# A minibinder against a Hymenobacter nucleotide kinase

Target, a nucleotide kinase from Hymenobacter: MVIHLLSGPIRSGKTTRLRRWAAGRPDVAGLLMPTDAHGRRYFLDMATGLQWPASARPGQWPVVSIGRFQFAPAAFGWANAALSGAAEAPPAWLVVDEIGPLELRGAGLAPALRQLLEAETRPQHLVLVVRAALVEQVMQHFGLARWPVVPFREQR

Starting binder, 64 residues: SQEERDDKLAKKLMRKFDKAVKNNDPDFVEEAEEALKNPDNSPKIKKALRIVKKAYKEIMKLRQ

Here is the predicted structure of the unmutated complex.
């Protein structure tokens, strides 16, 4: 397995780049976290096109707060199920968007990512979206140095 | 086309899933399992059903 890190500042268009790169590629699957026209984040399963809100809706309770952002707790249940489902029959390219502070605490997408990394069958290529400031911590937390780690490049 | 039928079914499935989560529907997992046995459902729809079934189980555990 080769790990491809896609890093950059917040709102650098990383999710849009991944969607464009994946378009017309039958061997790409995974989980994206796009933003809708109202600024709300949602999870997108690439293989099925299923979408589900990540941001808490107005008046929704309970919520998971991370700084100023509020997430619906059910969203992580859905996201981990979607990612685990994609990883069980792994594509050549598996995408995980995004690994951040919540995952460094063992929450968010960490359960599905850890299961994927310890599985007998893994994708040939794993694309991880990680903020540049967190790359070293993410590499240590998940033990990513066990595999070759390279920068993500669309032209591959 | 099959792609158009699958897109409509996936949207309908997600509406059912969202409603089931709101209402703590006790039957959703069984309904999803029954739908997985339907040979008319495409591989894409069967994958979608597996995702929502697993997600529903996890969400209901969080609410215990």
């Amino acid at each position: 397995m080769v790990i491809h890190l896609l890093s950059g500042p917040i709102r650098s268009g990383k999710t849009t780049r991944l969607r464009r790169w994946a378009a017309g590629r039958p061997d790409v699957a995974g989980l994206l976290m796009p933003t809708d026209a109202h600024g709300r984040r949602y999870f997108l399963d690439m293989a099925t096109g299923l979408q589900w809100p990540a941001s808490a809706r107005p008046g929704q309770w309970p919520v998971v707060s991370i700084g100023r952002f509020q997430f619906a707790p059910a969203a992580f249940g859905w996201a981990n199920a979607a990612l685990s489902g994609a990883a069980e029959a792994p594509p050549a390219w598996l995408v995980v968007d995004e690994i951040g502070p919540l995952e460094l605490r063992g929450a968010g997408l960490a359960p599905a990512l850890r299961q994927l990394l310890e599985a007998e069958t893994r994708p040939q290529h794993l694309v991880l979206v990680v903020r540049a400031a967190l790359v070293e911590q993410v590499m240590q937390h998940f033990g990513l140095a066990r595999w070759p780690v390279v920068p993500f490049r669309e032209q591959r | 086309s099959q792609e158009e039928r699958d897109d409509k079914l996936a949207k309908k499935l997600m509406r059912k899933f969202d409603k089931a989560v709101k209402n703590n529907d006790p039957d959703f997992v069984e309904e999803a399992e029954e739908a997985l046995k339907n040979p008319d459902n495409s591989p894409k729809i069967k994958k979608a059903l597996r995702i929502v079934k697993k997600a529903y189980k996890e969400i209901m555990k969080l609410r215990q």

The site on the target combined strand residues D45 and G49 to W52, loop residues A47 and T48, and a helical surface running from P73 through W78 to E88. The binder faced it with helices 1 and 3. All structures and binding outcomes here were computed, not measured.

Each mutant was made from the parent, meaning the best design up to that point. Edited positions always belong to the binder.

## K11Q

With K11Q in place, predicted binding was about the same as the parent's. Neither lysine nor glutamine made steady contact with the target from this helix 1 position, and the edit was not kept.

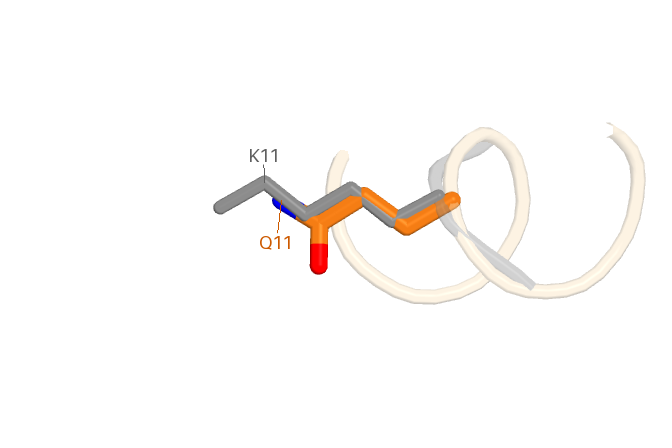
K11Q, with no target residue near enough to draw; close-ups show old side chains in gray, new ones in orange and target residues in blue. Only one of the repeated predictions is pictured each time, with dashes for its possible hydrogen bonds; the text counts only contacts that most of the models share.

## K54I

The K54I mutant was impaired in predicted binding. Both side chains lay against target A81 from helix 3, so the contacts did not explain the loss. A rigid, branched residue may have fitted less easily than flexible lysine.

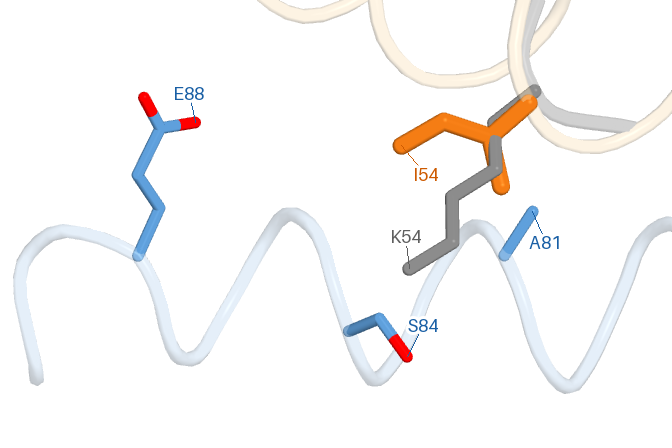
K54I beside target A81, S84 and E88.

## D18K

D18K was expected to bind less tightly than the parent. On helix 1, D18 had formed a salt bridge with target R57, and the mutant could not be placed reliably. Lysine would have replaced that attraction with repulsion.

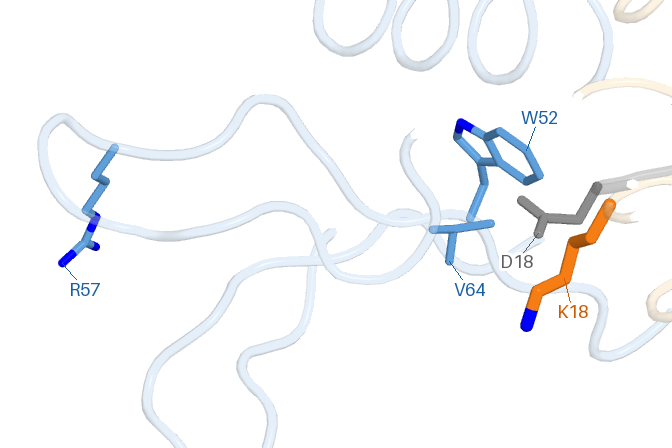
D18K with target W52, R57 and V64.

## A10F, F17I and V21A

With A10F, F17I and V21A included, the binder was predicted to underperform the parent badly. On helix 1, A10 had grazed target L50, F17 had rested against target W52 and W78, and V21 against W52. No dependable binding mode emerged, and no single edit could be blamed.

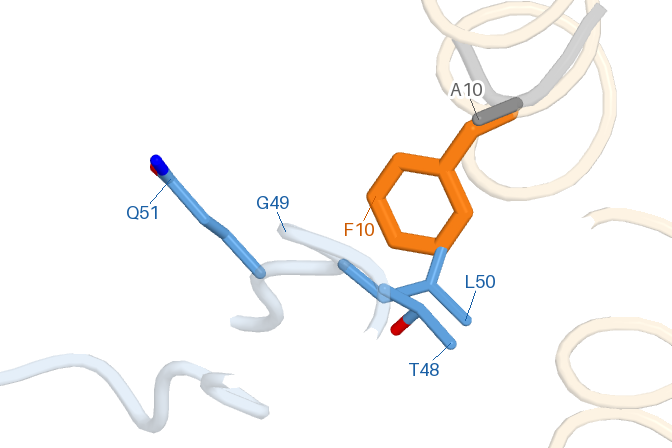
A10F, overlaid on the parent's pose, near target T48, G49, L50 and Q51.

## K44M, V52Q and A55E

K44M, V52Q and A55E together brought a large computed regression. On helix 3, K44 had touched target T48, V52 had skimmed target L50 and W78, and A55 had sat against W78. The mutant's placement was uncertain, perhaps because polar groups now faced a hydrophobic patch.

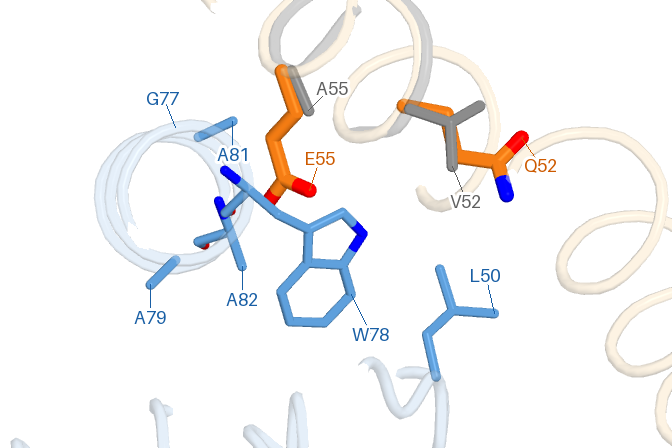
A55E and V52Q, overlaid on the parent's pose, near target L50, W78 and A81.

## D18Y

With the binder carrying D18Y, predicted affinity fell. Tyrosine could not supply the salt bridge to target R57, and no reliable pose was found. As with lysine, losing the negative charge was a plausible cause in this parent.

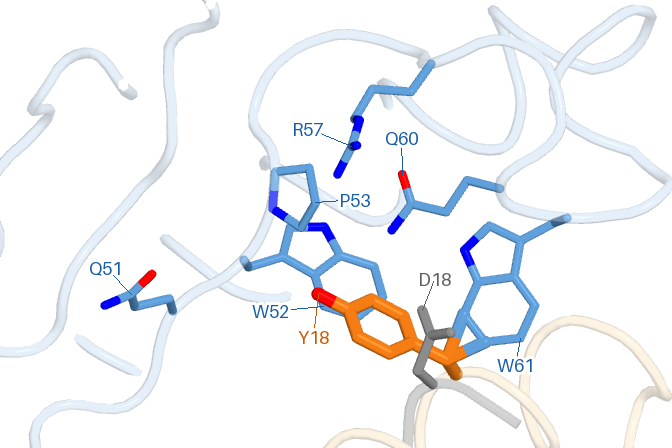
D18Y with target W52, P53, R57 and W61.

## E58N

With E58N in place, modelled binding was much stronger than the parent's. On helix 3, glutamate had only brushed target G77, whereas asparagine settled against it and hydrogen-bonded to its backbone. Glycine leaves the main chain accessible, which probably suited a short, neutral amide. Binder D18 also gained a hydrogen bond to target W52, and binder I51 reached target L50. This mutant became the parent.

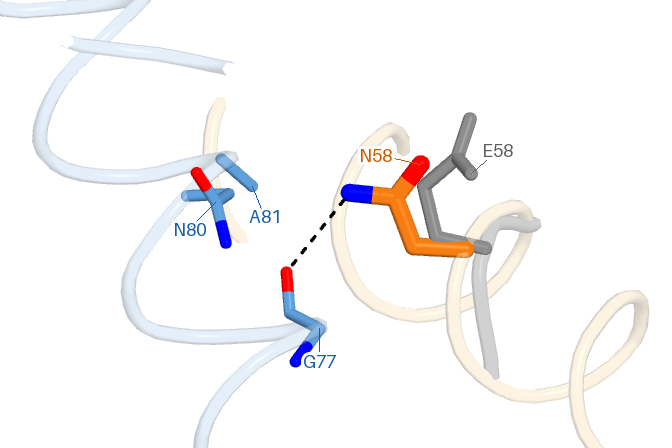
E58N beside target G77, N80 and A81.

## K11Q, F17L and V21L

The mutant combining K11Q, F17L and V21L was greatly improved in predicted binding. Q11 now grazed target G49 and L50. L17 touched target W52 and W78 more lightly than phenylalanine had, and L21 made lighter contact with W52 than valine had.

Elsewhere, binder A10 closed onto target L50 and binder L62 onto target P73. Binder D18 lost its hydrogen bond and salt bridge, and binder A48 loosened from L50. The gain may have reflected better overall seating, though this mutant could not apportion the credit. All three edits were carried forward.

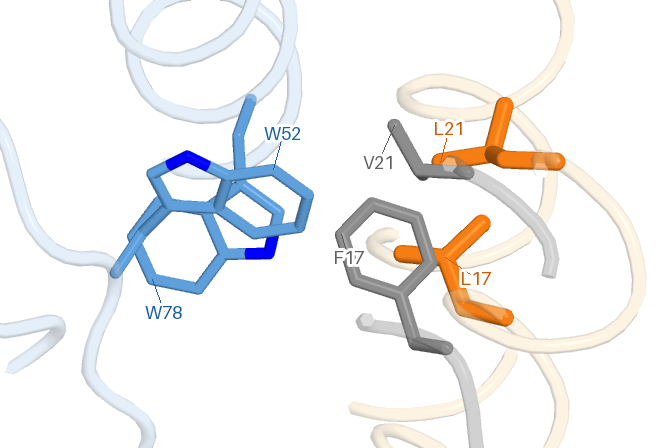
F17L and V21L facing target W52 and W78.

## A48L

A48L was expected to bind far less tightly than the parent. On helix 3, alanine had skimmed target T48 and L50, while leucine pressed against L50. Binder L17 and L21 gained contact with target W52, but binder A10, K44 and K47 lost their contacts with target L50, T48 and A47, respectively. The added bulk may have levered the binder off the loop.

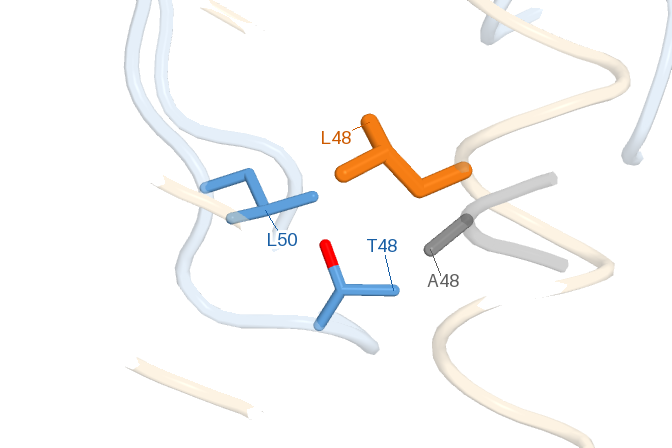
A48L beside target T48 and L50.

## A48G, K54H and N58V

With A48G, K54H and N58V included, the binder was predicted to fall far behind the parent, and its pose was uncertain. Valine could not reproduce the side-chain hydrogen bond to target G77. The other edits disturbed helix 3 positions facing target T48 and L50, and A81 and S84, so the cause remained unresolved.

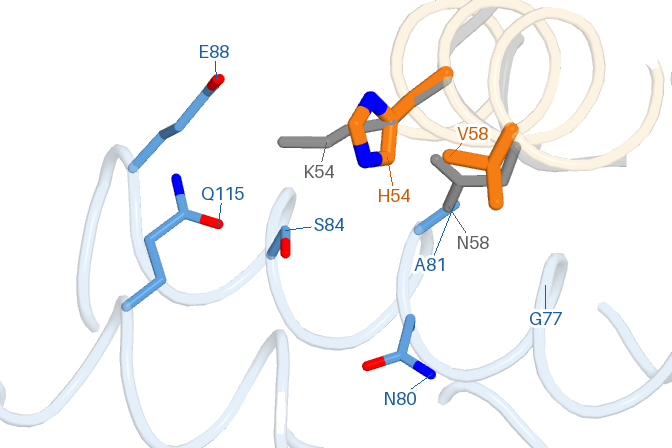
K54H and N58V with target G77, A81, S84 and E88.

## L17F

L17F, restoring the original residue, gave a large computed regression. Phenylalanine met target W52 and W78 more fully, and binder D18, L21 and A48 gained contacts. However, binder A10, I59 and L62 lost theirs with target L50, W52 and P73, respectively. The ring seemed to improve local packing at the expense of the wider fit.

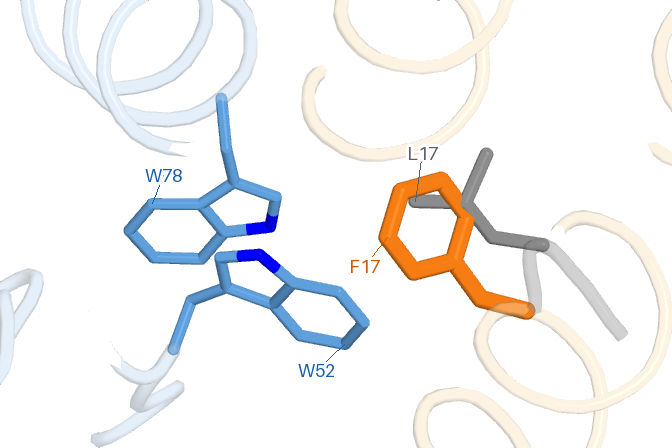
L17F facing target W52 and W78.

## L17A

With the binder carrying L17A, predicted affinity fell steeply. Alanine lay against target W78 but no longer reached W52, and the pose shifted. Binder M14 left target L50, binder K47 and I51 lost target A47 and D45, and binder K22 approached the like-charged target R57. With both larger and smaller residues failing, leucine appeared to be a well-sized spacer.

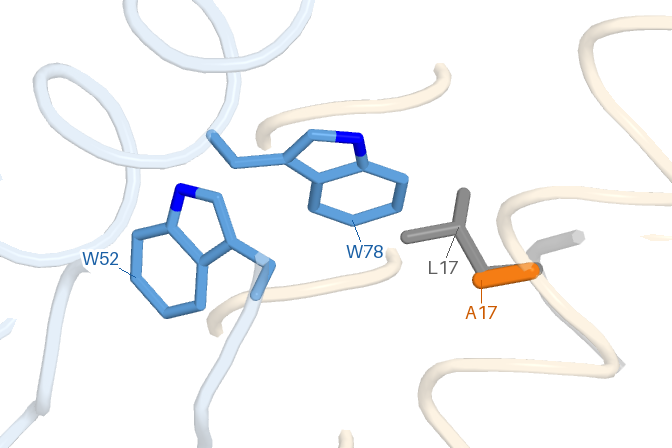
L17A facing target W52 and W78.

## L21F, I51G and K54N

With L21F, I51G and K54N in place, modelled binding was much weaker, and no trustworthy pose emerged. I51 had bridged target D45, W78 and A82, so removing its side chain probably left a cavity. The accompanying changes beside target W52 and A81 could also have contributed.

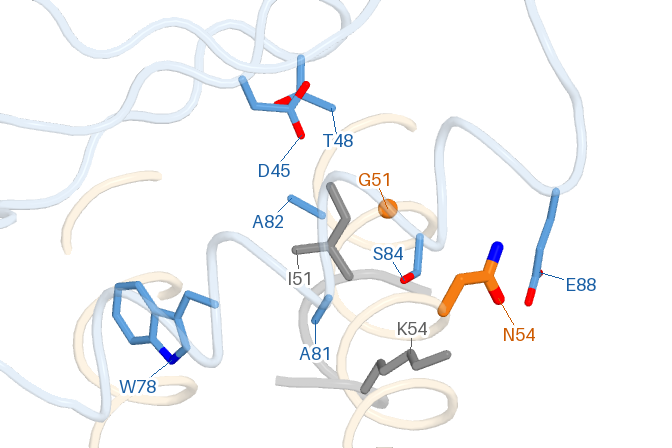
I51G and K54N with target D45, W78, A81 and A82.

## L17A, K47Q and A55V

The mutant with L17A, K47Q and A55V was severely impaired in predicted binding and could not be positioned reliably. On helix 3, K47 had lain along target A47 and T48, and A55 against target W78. Because L17A had been very damaging alone, little could be inferred about the other edits.

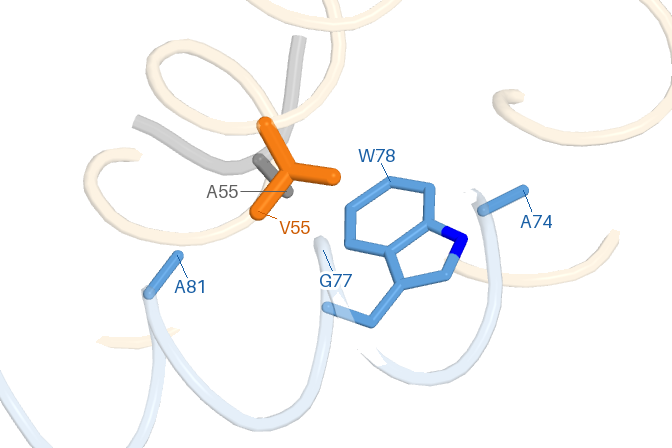
A55V near target A74, G77, W78 and A81.

## K54G

K54G was expected to bind more tightly than the parent. Lysine had rested against target A81 and S84, whereas glycine only grazed A81. The contacts alone did not explain the gain, but together with K54I it suggested that bulk was unhelpful where these helices met. The edit was kept, giving a new parent.

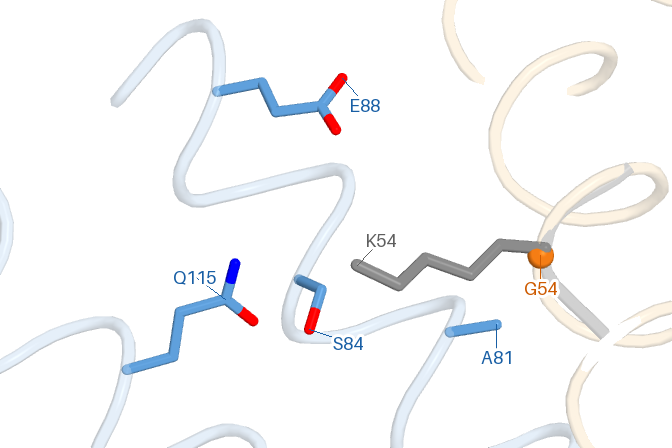
K54G beside target A81, S84 and E88.

## N58E

With N58E included, the binder was predicted to underperform the parent. Glutamate still touched target G77 but lost the backbone hydrogen bond. Unlike an amide, a charged carboxylate cannot donate one, which may explain the preference for asparagine in both backgrounds.

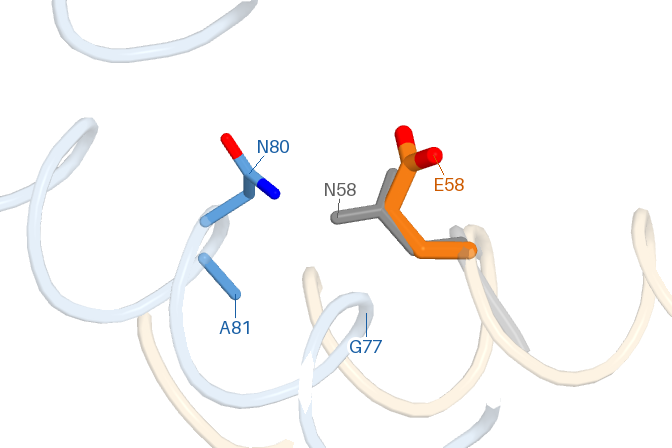
N58E beside target G77, N80 and A81.

## L21A

L21A produced a computed regression from the parent. Leucine had touched target W52 lightly, while alanine made no steady contact. Even this marginal hydrophobic cover seemed to be useful.

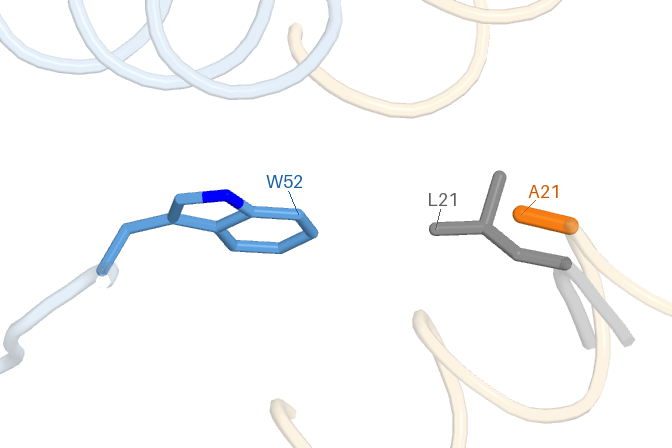
L21A near target W52.

## A48I, R50L and A55K

With the binder carrying A48I, R50L and A55K, predicted affinity dropped sharply and the pose became uncertain. These helix 3 edits added bulk near target L50, removed R50's salt bridge with target E88, and put a long, charged residue where alanine had met target W78. Any of them could have been responsible.

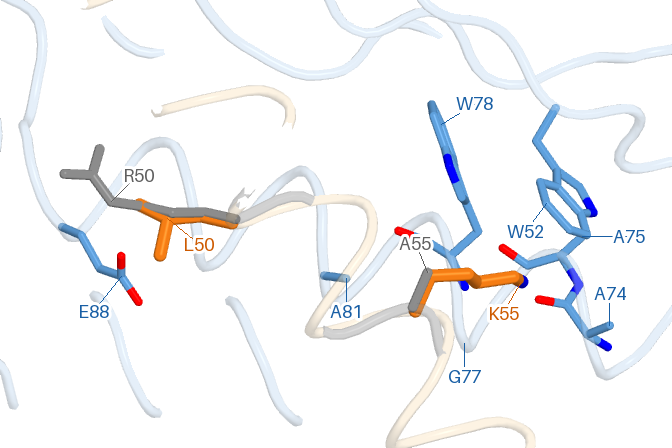
A55K and R50L, overlaid on the parent's pose, with target W52, W78, A81 and E88.

## The resulting design

The best design was the K54G mutant, which carried K11Q, F17L, V21L, K54G and E58N. It was predicted to bind far better than the starting binder, with a confidently modelled interface.

Its sequence: SQEERDDKLAQKLMRKLDKALKNNDPDFVEEAEEALKNPDNSPKIKKALRIVKGAYKNIMKLRQ

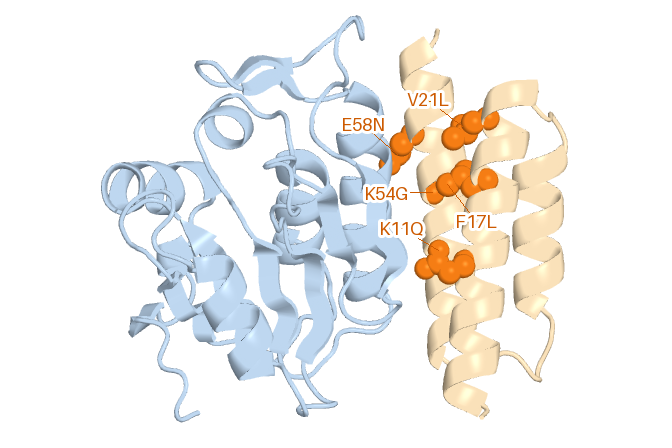
The final complex, with the target in pale blue, the binder in pale orange and side chains that differ from the start as orange spheres.

## What this target wants from a binder

The predictions favored hydrophobic cover of target L50, W52 and W78, supplied by binder A10, M14, L17, I51, A55 and I59, with binder L62 against target P73. Position 17 did best with medium-sized leucine, and position 21 preferred leucine to alanine.

Among polar contacts, the best supported was the hydrogen bond from binder N58 to the backbone of target G77. Binder K44 and K47 lined the target loop, while binder K47 and R50 formed salt bridges with target D45 and E88, though neither bridge was tested alone. The early bridge from binder D18 to target R57 proved dispensable.

Small residues were favored at binder positions 48 and 54, and probably at 55, which was changed only in combinations. The predictions argued against phenylalanine or alanine at 17, glutamate at 58, and added bulk that improved one contact while unseating the rest of the interface.